# Fitting a minibinder to a bacterial DUF2283 protein

The surface our binder covers runs along an exposed, tyrosine-rich strand of a bacterial DUF2283 domain-containing protein and spreads over the neighbouring helices and loops. Every structure and binding effect described here comes from a prediction model, with no laboratory measurement behind it.

Target sequence: MAAYYYLPRRTKDKSYRTRRVEPGLVIDFARDGRPIGIEIVAPDKLTLAAFNRVLREIGFRPLKRVDLAPLIAA

Starting binder, 71 residues: GAPDVVEATIKDKKTGEEFTVLAWGTPVGVFLLILTGRSYRRFLRKALSKVRSKSASFDPRKYVEQLREAF

This is the structural model for those sequences.
């Protein structure tokens, strides 16, 4: 089981560079340095706090618990 | 309330492998969860290269549609 979180991306954006930022979370960056997604290697180990630390680092507002509910329920 | 979750089965046309996925929107992005499929890491990497956002809304149906076309 694995998951991905798609951030806003343009038609031609591709993952150019990656950075590990928490256990099991990897940020994908487009060539121009914009974050375009977050790989979630172990969804069953993910916490809201850890995911929100990553979102804050890349300049996004935090998610609410309900936004992660389907991951936890799975 | 909980988000509306889209469930879909995506078949890789080359291998015949089926992937059961869940997708749902959030205010700033779309989650994709891969529930089944032995090659889910390969699926995810291909999905990363093929799925593009073409709208300001984060409609999970549009993301699933692109996955069906890519595989």
């Amino acid at each position: 089981m694995a998951a991905y979180y798609y951030l806003p991306r343009r038609t031609k954006d591709k993952s150019y560079r990656t950075r590990r930022v928490e256990p099991g979370l990897v940020i994908d960056f487009a060539r121009d340095g914009r974050p375009i997604g977050i790989e979630i290697v172990a969804p069953d180990k993910l916490t809201l706090a850890a995911f929100n630390r990553v979102l804050r680092e890349i300049g996004f507002r935090p998610l609410k618990r309900v936004d992660l509910a389907p991951l936890i329920a799975a | 309330g909980a988000p509306d979750v889209v469930e879909a089965t995506i078949k890789d046309k080359k291998t015949g492998e089926e992937f059961t996925v869940l997708a749902w929107g959030t205010p700033v992005g779309v989650f994709l969860l891969i529930l089944t499929g032995r090659s889910y890491r390969r699926f995810l990497r291909k999905a990363l290269s093929k799925v593009r956002s073409k709208s300001a809304s984060f409609d999970p149906r549009k993301y699933v549609e692109q996955l069906r076309e890519a595989f």

The binder's third strand pairs with the target's exposed strand through backbone hydrogen bonds. All replacements are in the binder, and each mutant is built from and compared with the best design so far, the template.

## 1. Leu32Asp and Leu33Ile

Are Leu32Asp and Leu33Ile likely to harm binding? Yes, they are predicted to, and the template stays. In the third strand, Asp32 keeps the backbone bond to target Tyr4 but stops touching target Tyr6, while Ile33 loses target Pro43. A carboxylate is probably poor cover for an aromatic ring, though either replacement could be responsible.

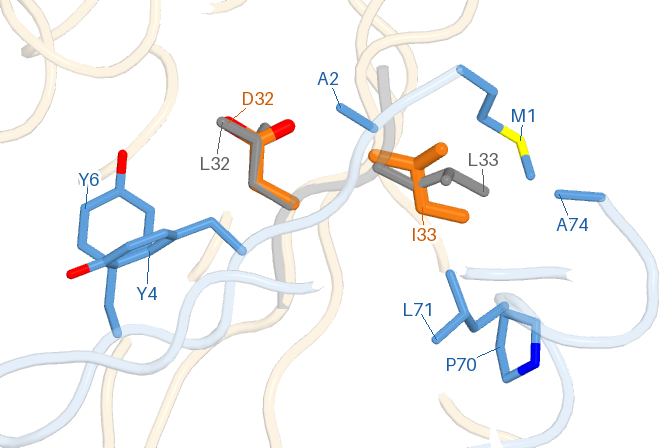
Leu32Asp and Leu33Ile, with old side chains gray and new ones orange, beside target Met1, Tyr4, Tyr6 and Leu71 in blue. Each close-up shows one of several predicted models, with close polar atoms joined by dashes; only those that persist from model to model count as bonds in the text.

## 2. Gly29Ile and Val51Tyr

What do Gly29Ile and Val51Tyr do to binding? They greatly weaken it in the model. Ile29, in the third strand, settles against target Tyr5 and Leu63, and binder Thr26 loses both, suggesting crowding. Loop residue Tyr51 still meets target Tyr6 but gives up a backbone bond to target Arg9.

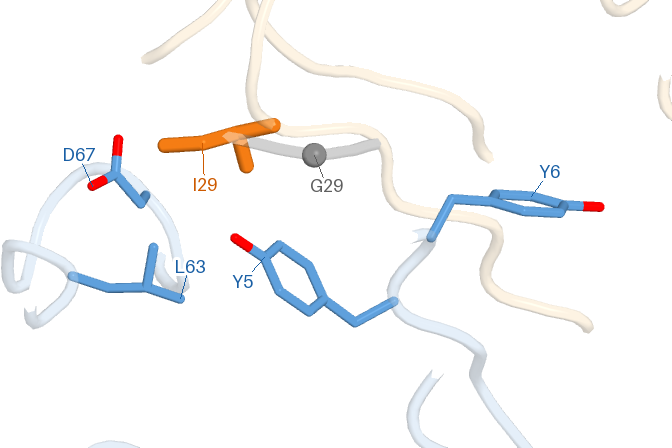
Gly29Ile beside target Tyr5, Tyr6, Leu63 and Asp67.

## 3. Gly29Leu and Tyr40Met

Would you say Gly29Leu and Tyr40Met favour or disfavour binding? They are predicted to disfavour it strongly. Met40, in the first helix, loses target Ala2. Leu29 leans on target Tyr5 and Asp67, and binder Thr26 again parts from target Tyr5 and Leu63. Glycine, having no side chain, may leave the room that threonine needs.

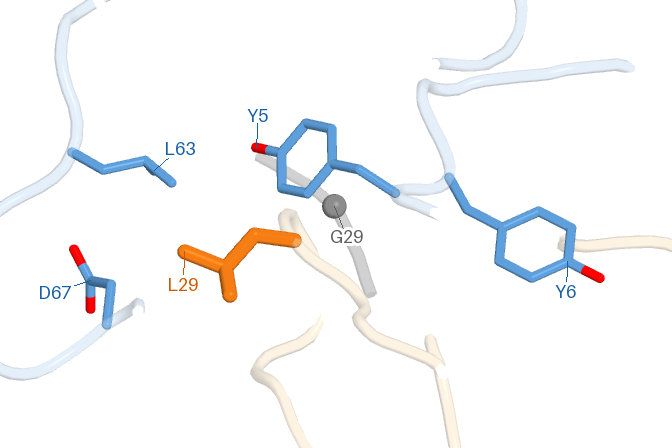
Gly29Leu near target Tyr5, Leu63 and Asp67.

## 4. Leu48Phe and Tyr63Val

Are Leu48Phe and Tyr63Val likely to be harmful? No, the prediction is a benefit, and this mutant becomes the template. In the first helix, the larger Phe48 keeps target Tyr4 and Glu39 and also reaches target Asp28. Val63, in the second helix, still touches target Tyr6. The added reach may help, but we cannot divide the credit.

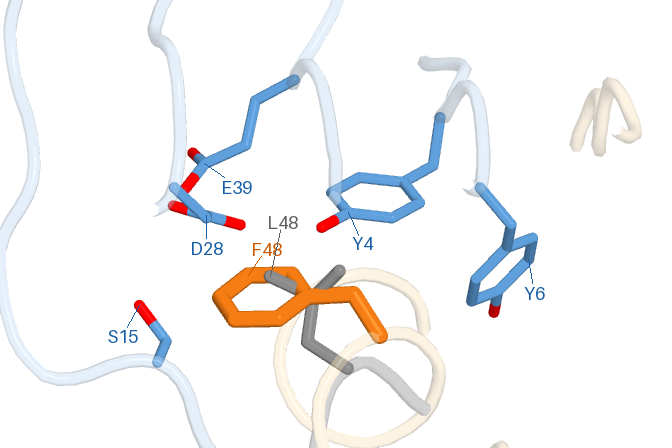
Leu48Phe among target Tyr4, Asp28 and Glu39.

## 5. Thr26Lys

What does Thr26Lys do to binding? It weakens predicted binding. From the second strand, threonine hydrogen-bonds to target Tyr5 and nestles against target Leu63 and Asp67. Lysine merely grazes that aspartate despite its opposite charge, so a short hydroxyl-bearing side chain seems the better fit.

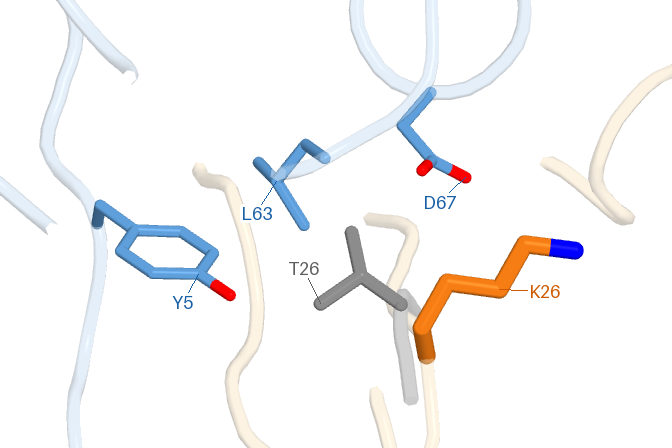
Thr26Lys with target Tyr5, Leu63 and Asp67.

## 6. Trp24Tyr and Tyr40Met

Do Trp24Tyr and Tyr40Met favour or disfavour binding? In the model they disfavour it. Tyr24, in the second strand, preserves the hydrogen bond to target Asp67's backbone and the contact with target Pro70, but its smaller ring misses target Leu71. Met40 touches target Met1 and Ala2, while binder Leu33 loses that methionine.

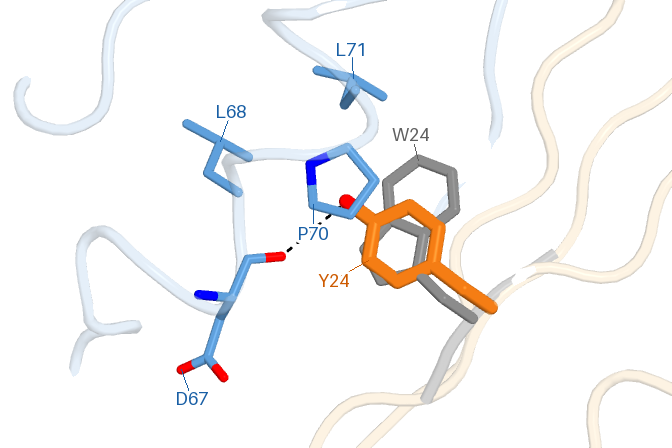
Trp24Tyr against target Asp67, Pro70 and Leu71.

## 7. Pro27Glu and Leu35Phe

Should we expect harm from Pro27Glu and Leu35Phe? No, they are predicted to be neutral, and neither is kept. Loop position 27 trades a glancing contact with target Asp67 for one with target Arg61. Phe35, in the third strand, rests more fully on target Met1 and Ala74, without evident reward.

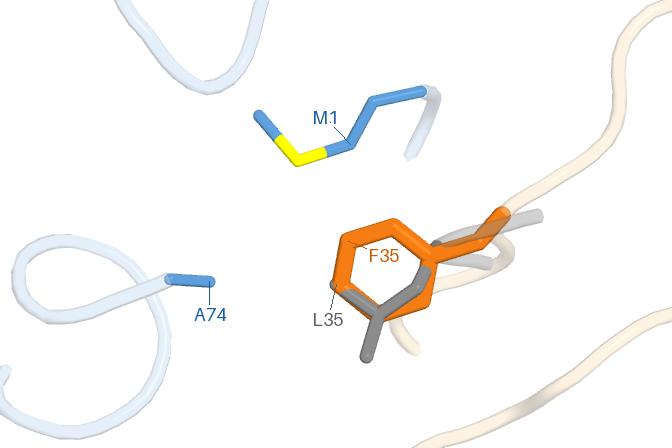
Leu35Phe beside target Met1 and Ala74.

## 8. Val28Ile and Phe31Gln

What happens to binding with Val28Ile and Phe31Gln? Predicted binding falls sharply. Binder Phe31 reaches from the third strand into a pocket of target Tyr5, Ile40, Phe51, Leu63, Leu68 and Leu71. Glutamine retains only the tyrosine, and its new hydrogen bond to target Tyr4's backbone probably cannot repay the lost hydrophobic burial. Loop residue Ile28, exchanging target Pro8 for Leu63, may also contribute.

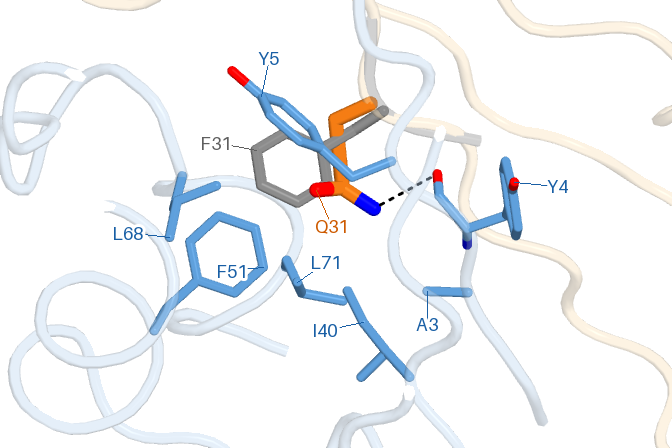
Phe31Gln amid target Tyr4, Tyr5, Ile40, Phe51, Leu68 and Leu71.

## 9. Ile34Pro and Val51Met

Is binding favoured or disfavoured by Ile34Pro and Val51Met? Disfavoured, the model says. Proline lacks an amide hydrogen and suits strands poorly, which may explain why position 34 loses its backbone pairing with target Ala2. Met51 keeps target Tyr6 and adds a backbone bond to target Arg9, while binder Val63 loses that tyrosine.

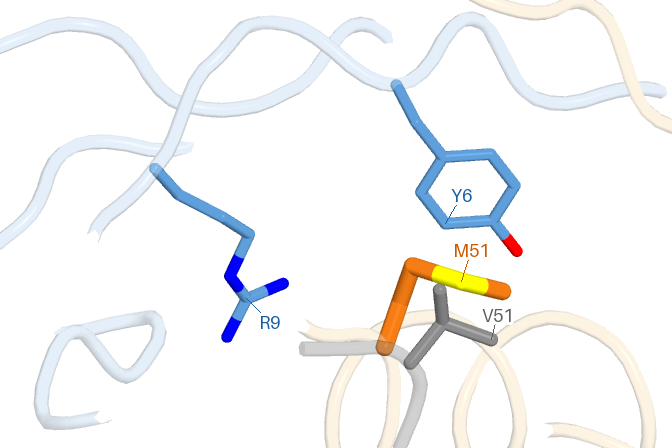
Val51Met near target Tyr6 and Arg9.

## 10. Phe48Leu and Ser53Asp

Are Phe48Leu and Ser53Asp likely to hurt? No, the computed effect is about neutral, and the template stands. Leu48 lets go of target Asp28 and Glu39, and loop residue Asp53 loses a backbone bond to target Arg9. These losses do not explain an unchanged outcome, and they caution against crediting Phe48 alone for the earlier gain.

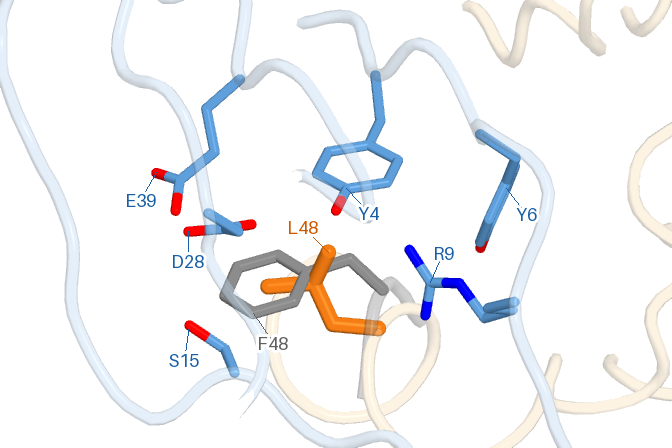
Phe48Leu with target Tyr4, Arg9, Asp28 and Glu39.

## 11. Val28Met and Phe48Tyr

What do Val28Met and Phe48Tyr do to binding? Nothing notable: predicted binding holds steady, and neither is adopted. Tyr48 hydrogen-bonds to target Glu39 but leaves target Asp28. Met28 swaps target Pro8 for Arg61 and Leu63. Gains and losses may simply cancel.

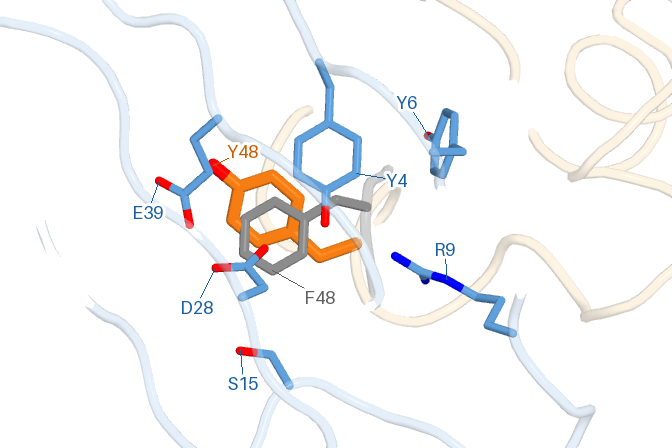
Phe48Tyr beside target Tyr4, Asp28 and Glu39.

## 12. Ile34Val and Leu44Ile

Do Ile34Val and Leu44Ile favour binding or disfavour it? They are predicted to do neither, so the template remains. Val34 still pairs with target Ala2, and Ile44, in the first helix, still meets target Tyr4. Similar aliphatic side chains appear to do the same jobs.

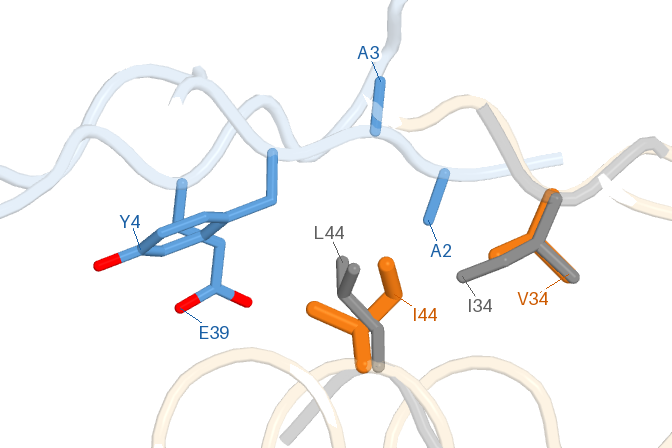
Ile34Val and Leu44Ile near target Ala2, Ala3, Tyr4 and Glu39.

## 13. Trp24Tyr and Val51Ile

Is Trp24Tyr with Val51Ile likely to be harmful? Yes, binding is expected to suffer. Ile51 keeps target Tyr6, but Tyr24 again misses target Leu71, and binder Thr26 and Val63 lose packing. Both Tyr24 mutants fare worse, hinting that tryptophan's broader ring matters.

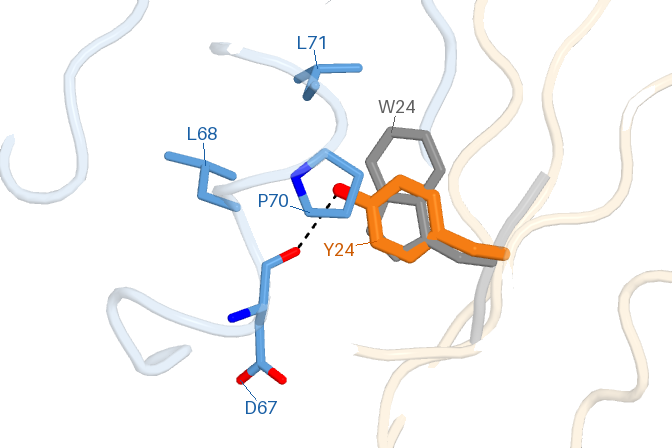
Trp24Tyr with target Asp67, Leu68, Pro70 and Leu71.

## 14. Phe48Lys

What does Phe48Lys do to binding? It strengthens predicted binding and joins the template. Lysine still lies against target Tyr4, and its charged tip forms salt bridges with target Asp28 and Glu39. Leucine, phenylalanine and tyrosine offer these acids no countercharge, which plausibly explains the gain.

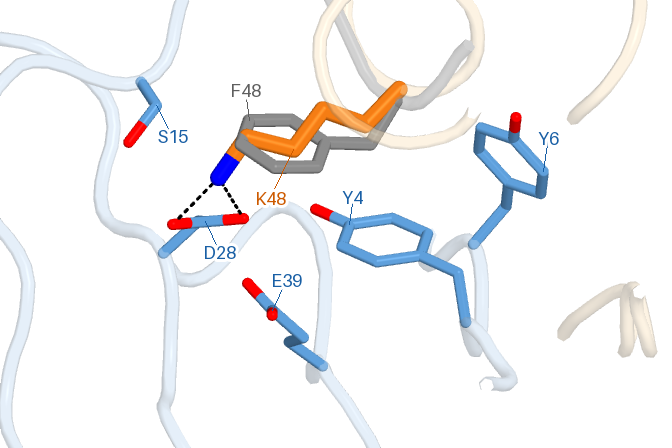
Phe48Lys among target Tyr4, Asp28 and Glu39.

## 15. Thr26Val and Val51Tyr

Would Thr26Val and Val51Tyr favour or disfavour binding? They disfavour it in the prediction. Valine matches threonine's shape and keeps its packing, but has no hydroxyl to bond with target Tyr5. That is a plausible cause, although the bulkier Tyr51, still on target Tyr6, could share the blame.

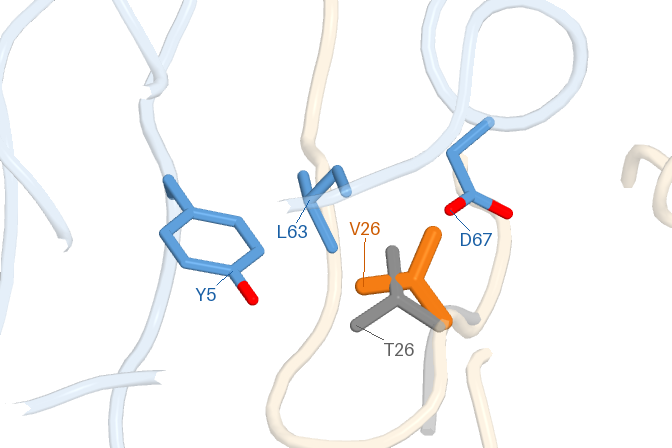
Thr26Val beside target Tyr5, Leu63 and Asp67.

## 16. Ser49Asp and Lys54Ile

Are Ser49Asp and Lys54Ile likely to harm binding? No, they are predicted to help, and both are kept. In the first helix, Ser49 only brushes target Arg9, whereas aspartate meets target Lys14 and hydrogen-bonds to target Ser15's backbone. Loop residue Lys54 has no settled partner, whereas isoleucine covers target Tyr6 and Pro8. Either the polar or the hydrophobic addition could drive the gain.

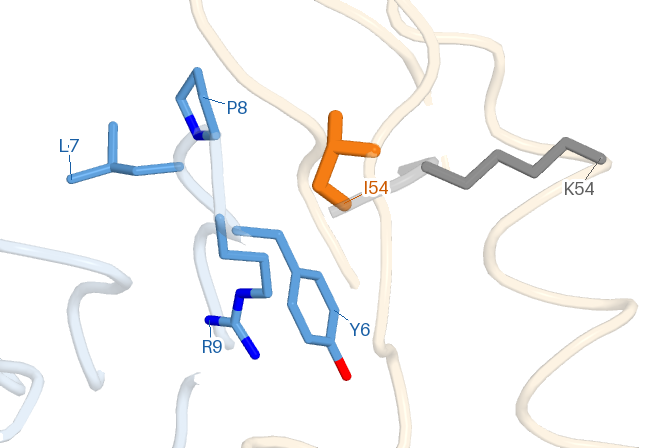
Lys54Ile near target Tyr6 and Pro8, with the old binder laid onto the new pose.

## What does this target want?

The best design carries Leu48Lys, Ser49Asp, Lys54Ile and Tyr63Val. It is predicted to bind far better than the start, with a confidently modelled interface.

Final sequence: GAPDVVEATIKDKKTGEEFTVLAWGTPVGVFLLILTGRSYRRFLRKAKDKVRSISASFDPRKVVEQLREAF

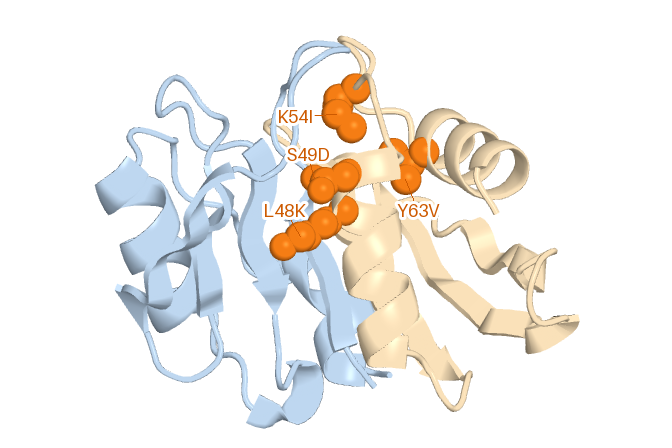
The final complex, with the target pale blue, the binder pale orange and side chains that differ from the start as orange spheres.

The predictions favour a binder strand paired with target Ala2, Tyr4 and Tyr6, with hydrophobic side chains at binder positions 31 to 33 and Phe31 filling the pocket. Nearby on the binder, they favour a broad ring at 24, threonine's hydroxyl at 26 and glycine at 29.

The clearest predicted gain is binder Lys48, facing the target's Asp28 and Glu39. Binder Asp49 and Ile54 are favoured as a pair, while Val63's own contribution remains unknown.

What should the binder avoid? The predictions disfavour lysine at 26 and, on evidence from paired replacements only, bulk at 29, polar residues at 31 or 32, proline at 34, valine at 26, tyrosine at 24 and side chains larger than valine at 51.